A site made largely of helical glutamines and an adjoining loop poses a chemical problem: its side-chain amides and exposed backbone are already well served by water. A binder has to replace that water with well-placed hydrogen bonds while accommodating the aromatic and basic residues nearby. Here the site belonged to a glutaredoxin domain-containing protein from Saezia sanguinis, and the binder was an antibody Fv.

Target: MKLLGQTPPQQIRRFKNTWLYPSASKITITTNQMKKLIIIAVIAFCGYLAYQEYTEKPPVYTGAPYIHVYGRTNCSYTRQMMQYLQTQGTPFSFYSVDNASTADRLHTNMRAAGLNTRSYYLPVVDVSGQISIRPDPKTVSADYYR

Starting Fv: VH: QVQLQESGPGLVAPSQSLSITCTVSGFSLTDYSVNWVRQPPGKGLEWLGMISSEGITRYNSALKSRLSISKDNSKSQVFLKMNSLHTDDTARYYCARLDISFNMYWGQGTTLTVSS VL: DIVLTQSPASLSASVGETVTITCRASGNIYGFLAWYQQKQGKSPQLLVYYASDLADGVPSRFSGSGSGTQYSLKINSLQPDDFGSYYCQHLLRTPLTFGGGTKLEIK

Structure prediction before any mutation:
Amino acid sequence: MKLLGQTPPQQIRRFKNTWLYPSASKITITTNQMKKLIIIAVIAFCGYLAYQEYTEKPPVYTGAPYIHVYGRTNCSYTRQMMQYLQTQGTPFSFYSVDNASTADRLHTNMRAAGLNTRSYYLPVVDVSGQISIRPDPKTVSADYYR
Amino acid sequence: QVQLQESGPGLVAPSQSLSITCTVSGFSLTDYSVNWVRQPPGKGLEWLGMISSEGITRYNSALKSRLSISKDNSKSQVFLKMNSLHTDDTARYYCARLDISFNMYWGQGTTLTVSS
Amino acid sequence: DIVLTQSPASLSASVGETVTITCRASGNIYGFLAWYQQKQGKSPQLLVYYASDLADGVPSRFSGSGSGTQYSLKINSLQPDDFGSYYCQHLLRTPLTFGGGTKLEIK
């Protein structure tokens, strides 16, 4: 299974430019309606940003830290992940994605995290509930220790 | 050229403490972990512990109450301390660099004798 | 902790013979196993890593194999320089334990 090495997109949001209203509107009524529409748009946009932030945050894991490495031992990136953790003495558990029940559990968790389960690079690494596809081994080790 | 050199007291009385220094050259301790291994005379290798590039320590489970590993990155030195020595702690002590390709670069070792 | 059981503890063989040394792990180590050779009075030298990959400069008469919990080092056509002690070590997670060793002696 593989995806090309895509980084998560950084979202840069631009506000819409102001728009022009027809000139036939009365100035006082039009100005008051524009103020109301701007306020409604700001409220809706702030609500959208708050909703997006809330739904994108994973639950905070509060138990003992862990690292679960999902992959194949014949995959060089899976080996390099495990080797880095081993040379640093950072504990982890390895799970083969060739085990069907393991793959099913992984895909369930990946879907819950909003990740593509149809095609993806290995290893997939779960650091205390934070799932990443082919992460940097140094970051994985650092996240384990916080 | 990667080099590791152990230095220690040679002879120590029982119940006292051991301190061995591993001085490294040719690499930075901020980039590699260093492992400690010992070998009693005529016996096998025993892994004692390690210190990671970030300073995380791990110990042999049977010895961890008596072991302490630390380092000074600026001096290129790694330290092994062991308390409450017994005659069974008589061994050759090695430090070794473990790299990501699992190459281990060994020092020549230093002999510790624990005897009254 | 993962325990490595190495066998035999000692082995006598003649130059030209083929010998096999085994290392059994108490749990799956996923091929994270190294083999070392140690000559009398010297530091250990890496022979094999990843269960089967030869270290640089190691003659091709050495070979490693195995997976899961069962691993072997085979030495074809023994040479006089091959006599000494051999150790396996797992590199899966700390503690990075060694096998008990195999002393290979000339018959």

All structures and binding outcomes came from computation, not experiment. Binder residues are marked HC (heavy chain) or LC (light chain) and numbered sequentially along each chain; unmarked residues are the target's. Each round was built on the template, the best design so far.

Round 1 tried HC S33→K + HC R58→Y + HC I100→D. The serine had hydrogen-bonded to the T87 backbone, and the arginine to Y145 and the G89 backbone. The isoleucine had rested on Y84, its backbone bonded to Q83. The predicted interaction lost much strength against the template. No reliable pose emerged, so the loss could not be traced to a particular contact.

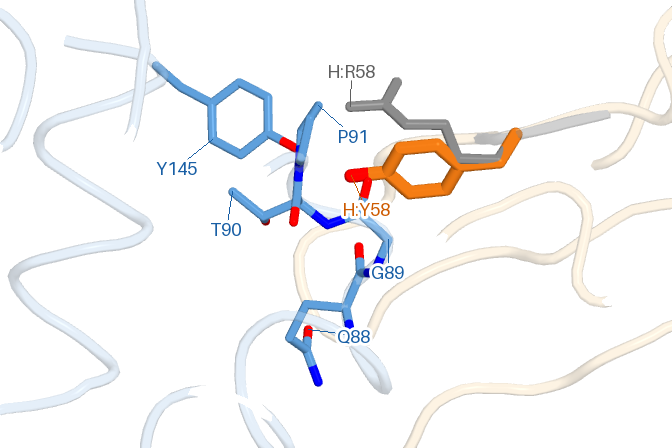
HC R58→Y overlaid on the earlier pose near G89 and Y145, with the old side chain gray, the new one orange and target residues blue. Throughout, dashed lines are the polar contacts of just the one model drawn; the discussion ignores those that don't recur across predictions.

Round 2 combined HC R58→L + HC L98→D + LC L91→W. The arginine had bridged G89 and Y145, HC L98 had lain against T87, and the LC L91 backbone had bonded to Q86. Modelled with the target, the variant seemed a far weaker binder. Its placement was uncertain, but lost hydrogen bonds, a buried charge or crowding could each have contributed.

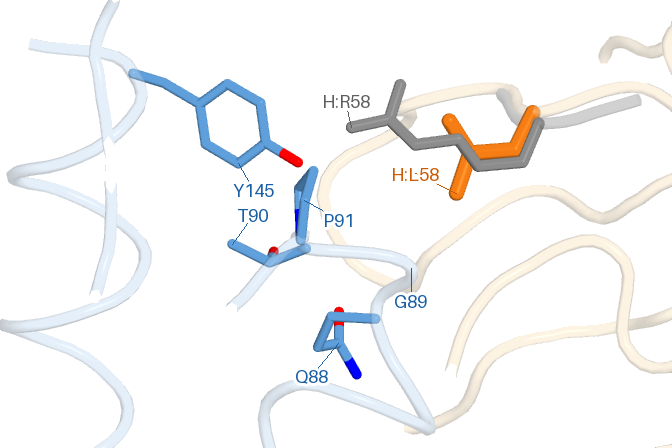
HC R58→L overlaid on the earlier pose, near G89 and Y145.

Round 3 made HC I100→D + LC D53→E + LC L91→V. The isoleucine had contacted Q83 and Y84, the aspartate had grazed R79, and the leucine's backbone had bonded to Q86. Compared with the template, the swaps produced looser predicted binding, with no dependable structure to explain it.

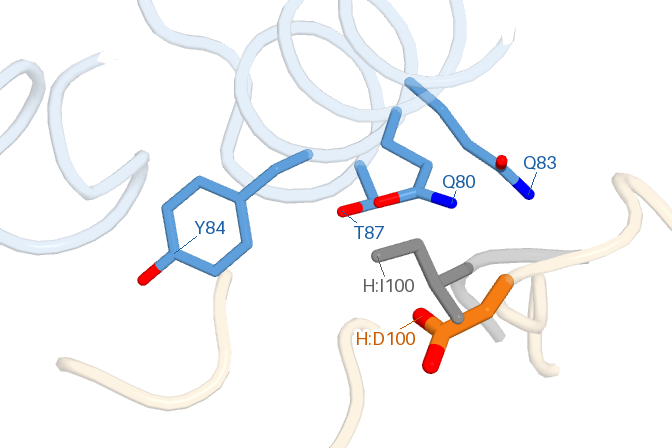
HC I100→D near Q83, Y84 and T87.

Round 4 paired HC I100→S + LC R93→E, replacing the isoleucine on Y84 and an arginine with no lasting target contact. The computed interaction gained strength, and the variant became the template. The serine kept the backbone bond to Q83, while the glutamate brushed Q86 and F92 through F94. The pose shifted, bringing HC Y32 onto T87 and adding a bond between the HC S33 and T87 backbones, at the expense of contacts with Q88. That reseating may have helped, though neither swap was tested alone.

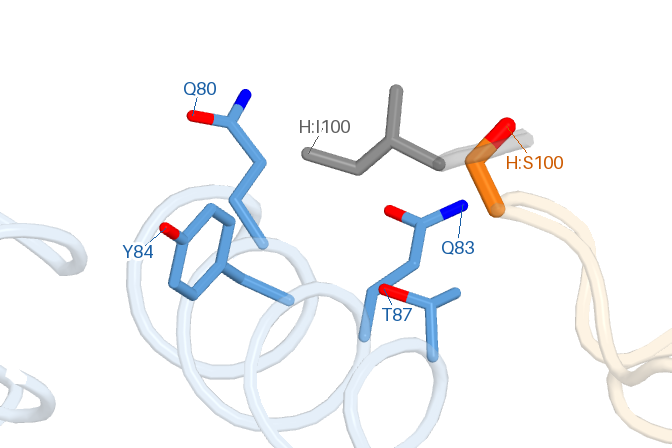
HC I100→S near Q83, Y84 and T87.

Round 5 tried HC S52→Q + LC L91→H + LC L92→I. The serine had sat against G89, and both leucine backbones had bonded to Q86. In the model, this variant appeared to bind far more weakly. It found no clear pose; possibly the glutamine lacked room, or the altered LC loop no longer met Q86.

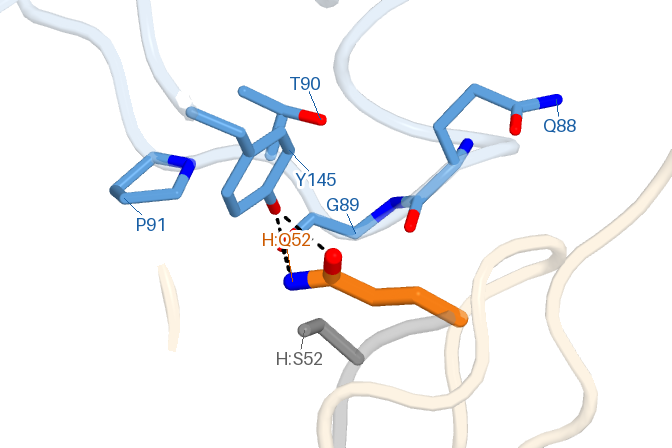
HC S52→Q near Q88, G89 and Y145.

Round 6 made HC S100→H + HC F102→G + LC I29→V. The serine's backbone had bonded to Q83, the phenylalanine had covered M82, Q83 and Q86, and the isoleucine had made no regular contact. Together the swaps produced tighter predicted binding and were carried forward. The histidine only skimmed Q83, Y84 and T87, and neither glycine nor valine held a contact. The pose moved again, giving up the added T87 contacts while HC M50 and HC S52 returned to Q88, the latter with a hydrogen bond. Removing the bulky ring may have allowed this, but its share was not isolated.

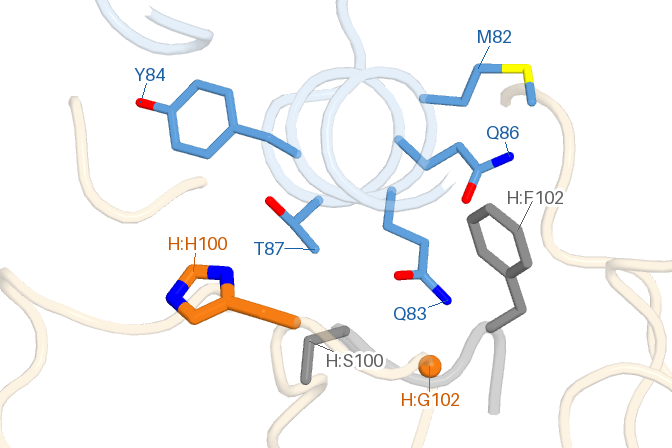
HC F102→G + HC S100→H near M82, Q83, Y84, Q86 and T87.

Round 7 tested LC Y50→L alone. The tyrosine had lain along R79 and hydrogen-bonded to the T73 backbone. The modelled interaction lost a great deal of strength. No trustworthy pose resulted, but leucine offers neither a flat ring nor a hydroxyl, which probably mattered.

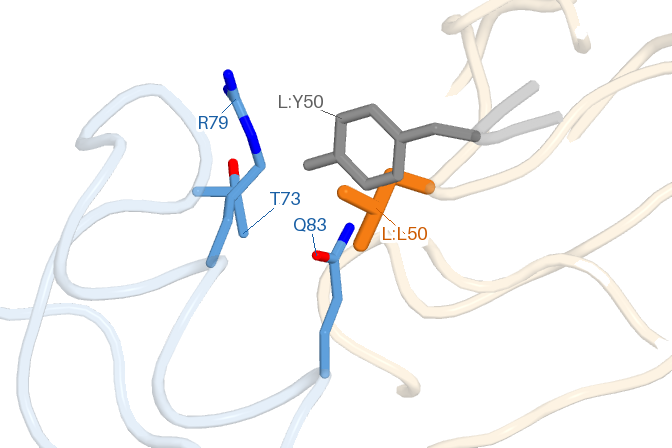
LC Y50→L near T73, R79 and Q83.

Round 8 tested LC L91→A, where the leucine's backbone had bonded to Q86. The modelled variant seemed a much weaker binder and could not be placed with confidence. Alanine has the same backbone groups, so the leucine side chain presumably helped hold its loop in position.

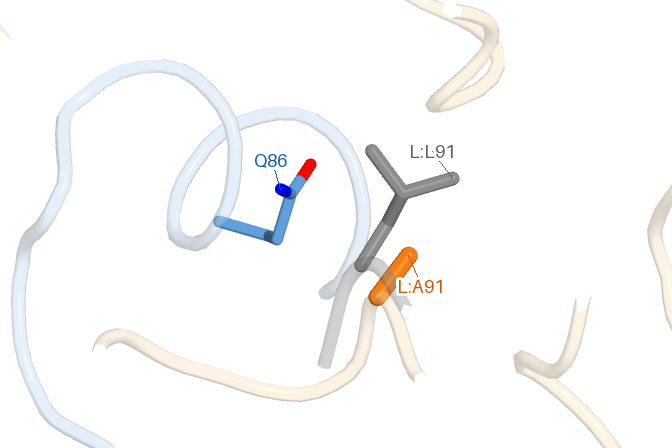
LC L91→A near Q86.

Round 9 paired HC E54→D + HC R58→S. The glutamate had formed a salt bridge with K138, and the arginine had bonded to G89 and Y145. The pair produced far looser predicted binding than the template. The new contacts were unresolved, though both shorter side chains might have fallen short of their partners.

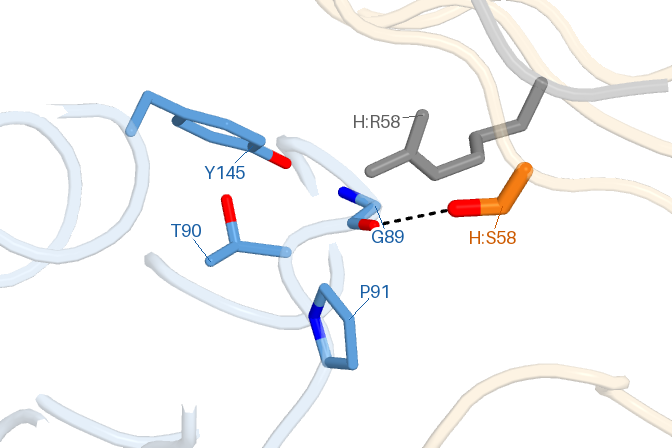
HC R58→S near G89, P91 and Y145.

Round 10 combined HC I56→S + HC R58→H + LC L91→H. Both HC residues had met Y145, the arginine also held G89, and the leucine's backbone had engaged Q86. The computed interaction weakened sharply. Without a settled pose, uncovering Y145 and disturbing the LC loop both remained plausible causes.

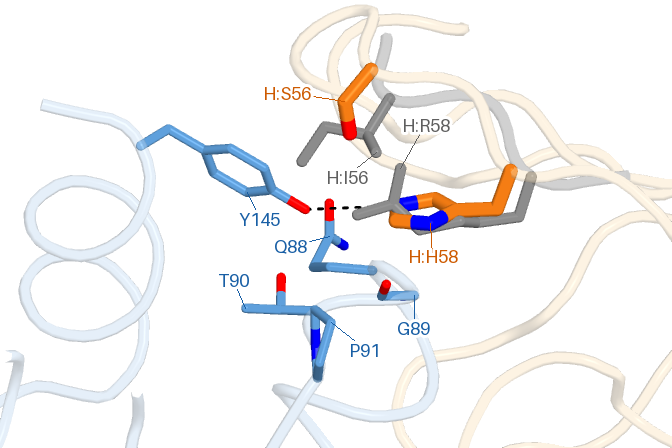
HC R58→H + HC I56→S near Q88, G89 and Y145.

Round 11 tried HC E54→Q + LC F32→S + LC Y50→A. The glutamate had paired with K138, the phenylalanine had covered M82, Q83 and Q86, and the tyrosine had met T73 and R79. As modelled, the variant looked a far weaker binder. Its pose was indeterminate, but losing a charge and two rings likely removed both attraction and packing.

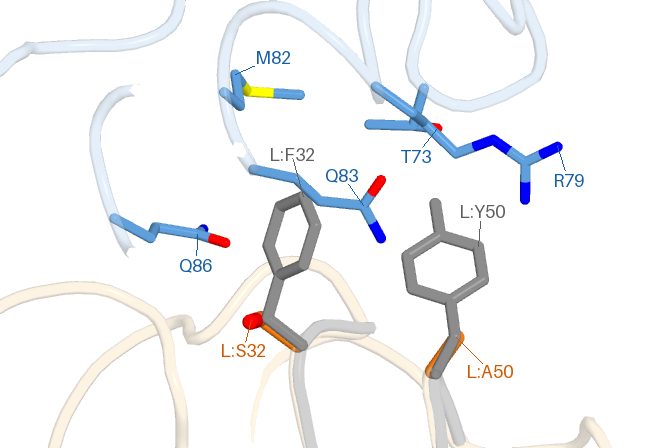
LC F32→S + LC Y50→A overlaid on the earlier pose, near T73, R79, M82 and Q86.

Round 12 made HC S101→D + LC G31→K. The serine had lightly touched Q83, and the glycine had no stable contact. The swaps produced tighter computed binding and entered the template. The aspartate bonded to Q83 through its backbone, while the lysine found no steady target partner. A better-positioned HC loop was one possible reason, although the two effects were not separated.

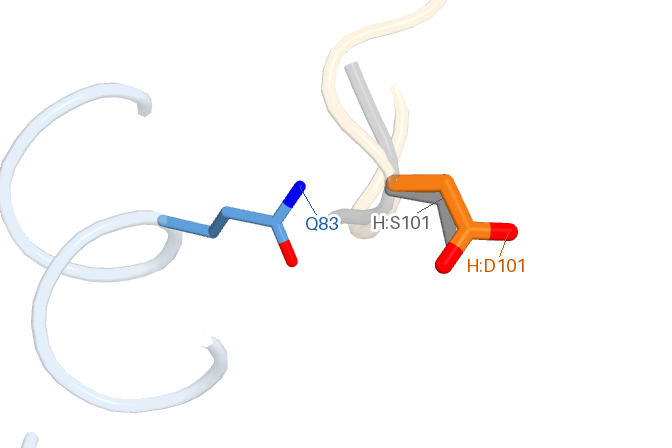
HC S101→D near Q83.

Round 13 combined HC S33→N + LC F32→W + LC Y50→K. The serine had bonded to T87, the phenylalanine had spanned the helix from R79 to Q86, and the tyrosine had engaged T73 and R79. The predicted interaction fell far below the template's in strength. No convincing pose formed; crowding, or repulsion between the lysine and R79, could have been responsible.

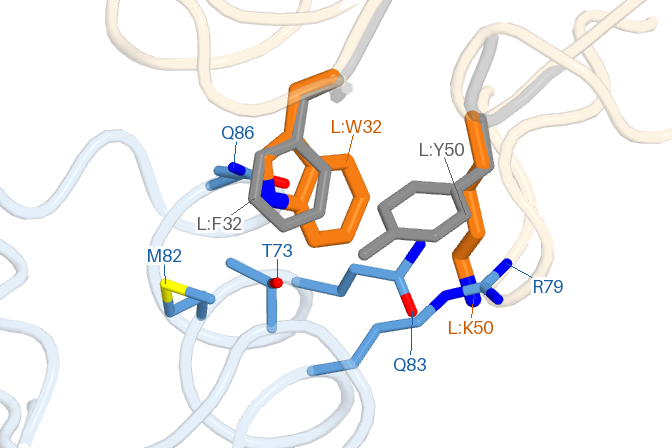
LC F32→W + LC Y50→K overlaid on the earlier pose, near T73, R79, M82 and Q86.

Round 14 paired HC S53→D + LC D53→E, changing a hydrogen-bond partner of Q88 and a salt-bridge partner of R79, respectively. In the modelled complex, the variant seemed much the weaker binder. Both new residues kept those interactions, but HC S52 lost its bond to Q88 and HC E54 its bridge to K138. An extra carboxylate between those neighbours may have unsettled them.

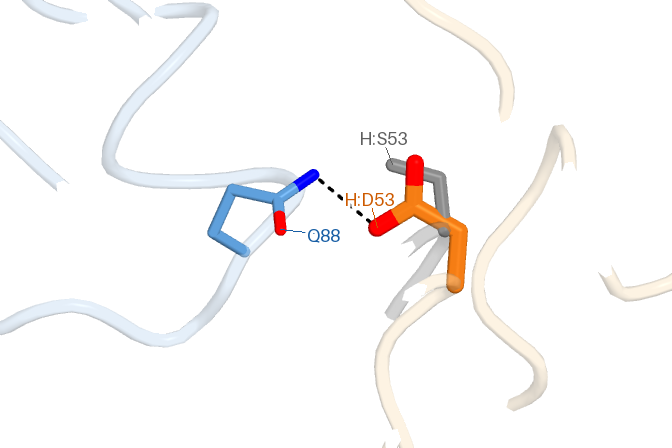
HC S53→D near Q88.

Round 15 tried LC Y50→F + LC T94→S. The tyrosine had held T73 and R79, and the threonine had just reached G89. The swaps produced much looser predicted binding. Phenylalanine still lay on R79 but lacked the T73 bond, and the serine made no steady contact. The HC also lost polar links to Q83, Q88 and K138. The tyrosine hydroxyl may have anchored the whole pose, though the second swap could have contributed.

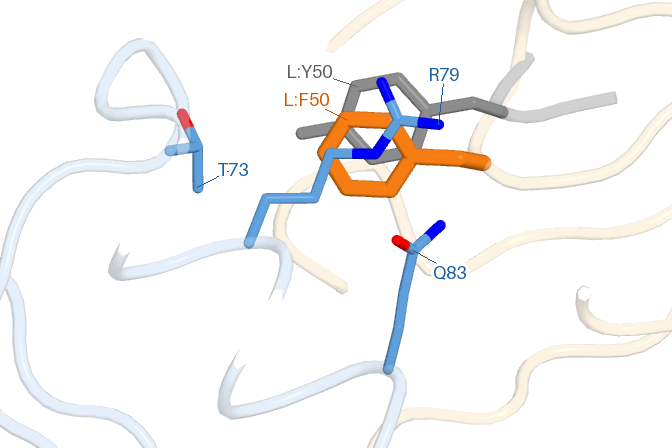
LC Y50→F near T73, R79 and Q83.

Round 16 tested HC H100→S, where the histidine had only grazed Q83. The computed interaction kept about the same strength, and the template retained histidine. Serine brushed Q83 and T87, suggesting that neither side chain contributed much in this setting.

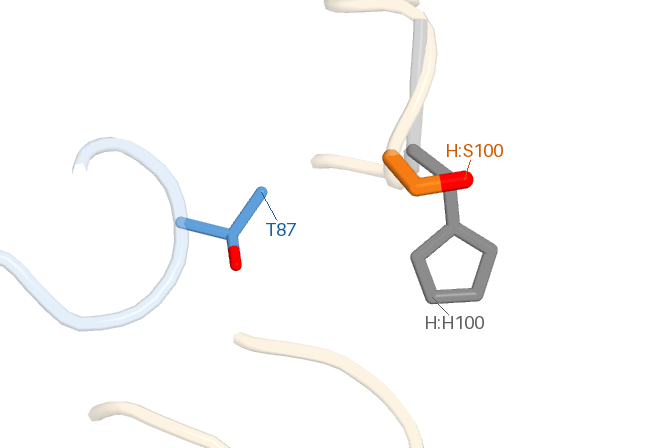
HC H100→S near T87.

Round 17 tested HC N103→K, at a position without persistent target contact. Modelled with the target, the variant seemed a stronger binder, and it was kept. The lysine made no steady contact either, but HC H100 now rested against Y84, so the effect was probably indirect, perhaps through loop shape.

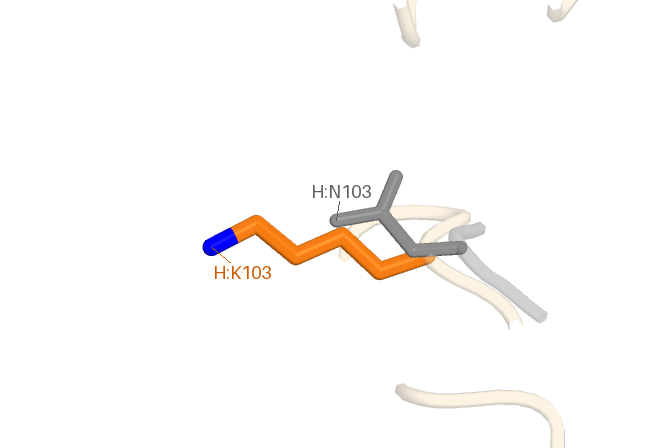
HC N103→K, with no target residue close enough to be drawn.

The best design overall came from round 17 and was predicted to bind far better than the start. It carried HC I100→H + HC S101→D + HC F102→G + HC N103→K + LC I29→V + LC G31→K + LC R93→E.

Final Fv: VH: QVQLQESGPGLVAPSQSLSITCTVSGFSLTDYSVNWVRQPPGKGLEWLGMISSEGITRYNSALKSRLSISKDNSKSQVFLKMNSLHTDDTARYYCARLDHDGKMYWGQGTTLTVSS VL: DIVLTQSPASLSASVGETVTITCRASGNVYKFLAWYQQKQGKSPQLLVYYASDLADGVPSRFSGSGSGTQYSLKINSLQPDDFGSYYCQHLLETPLTFGGGTKLEIK

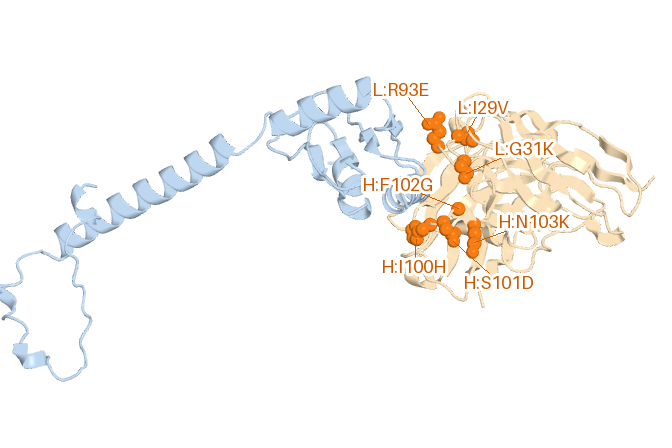
The whole final complex, with the target pale blue, the binder pale orange and side chains that differ from the start as orange spheres.

The predictions favored a binder that met the glutamines with backbone groups and small polar side chains: the HC D101 backbone at Q83, the LC L91 and LC L92 backbones at Q86, and HC S52 and HC S53 at Q88. The target's backbone took hydrogen bonds from HC S33, HC R58 and LC Y50. Around these, LC Y30 and LC F32 supplied aromatic packing, HC M50, HC I56 and HC L98 added nonpolar surface, and the acids HC E54 and LC D53 paired with K138 and R79.

The clearest swaps to avoid were leucine for LC Y50 and alanine for LC L91, each costly alone. Every variant that replaced either residue, HC R58, HC S33 or LC F32 fared worse, though most carried several swaps, and even conservative pairs were costly. The predicted gains all included changes at HC 100–103, the third hypervariable loop of that chain, where the favored combination was histidine (or, in the setting tested, serine) followed by aspartate, glycine and lysine.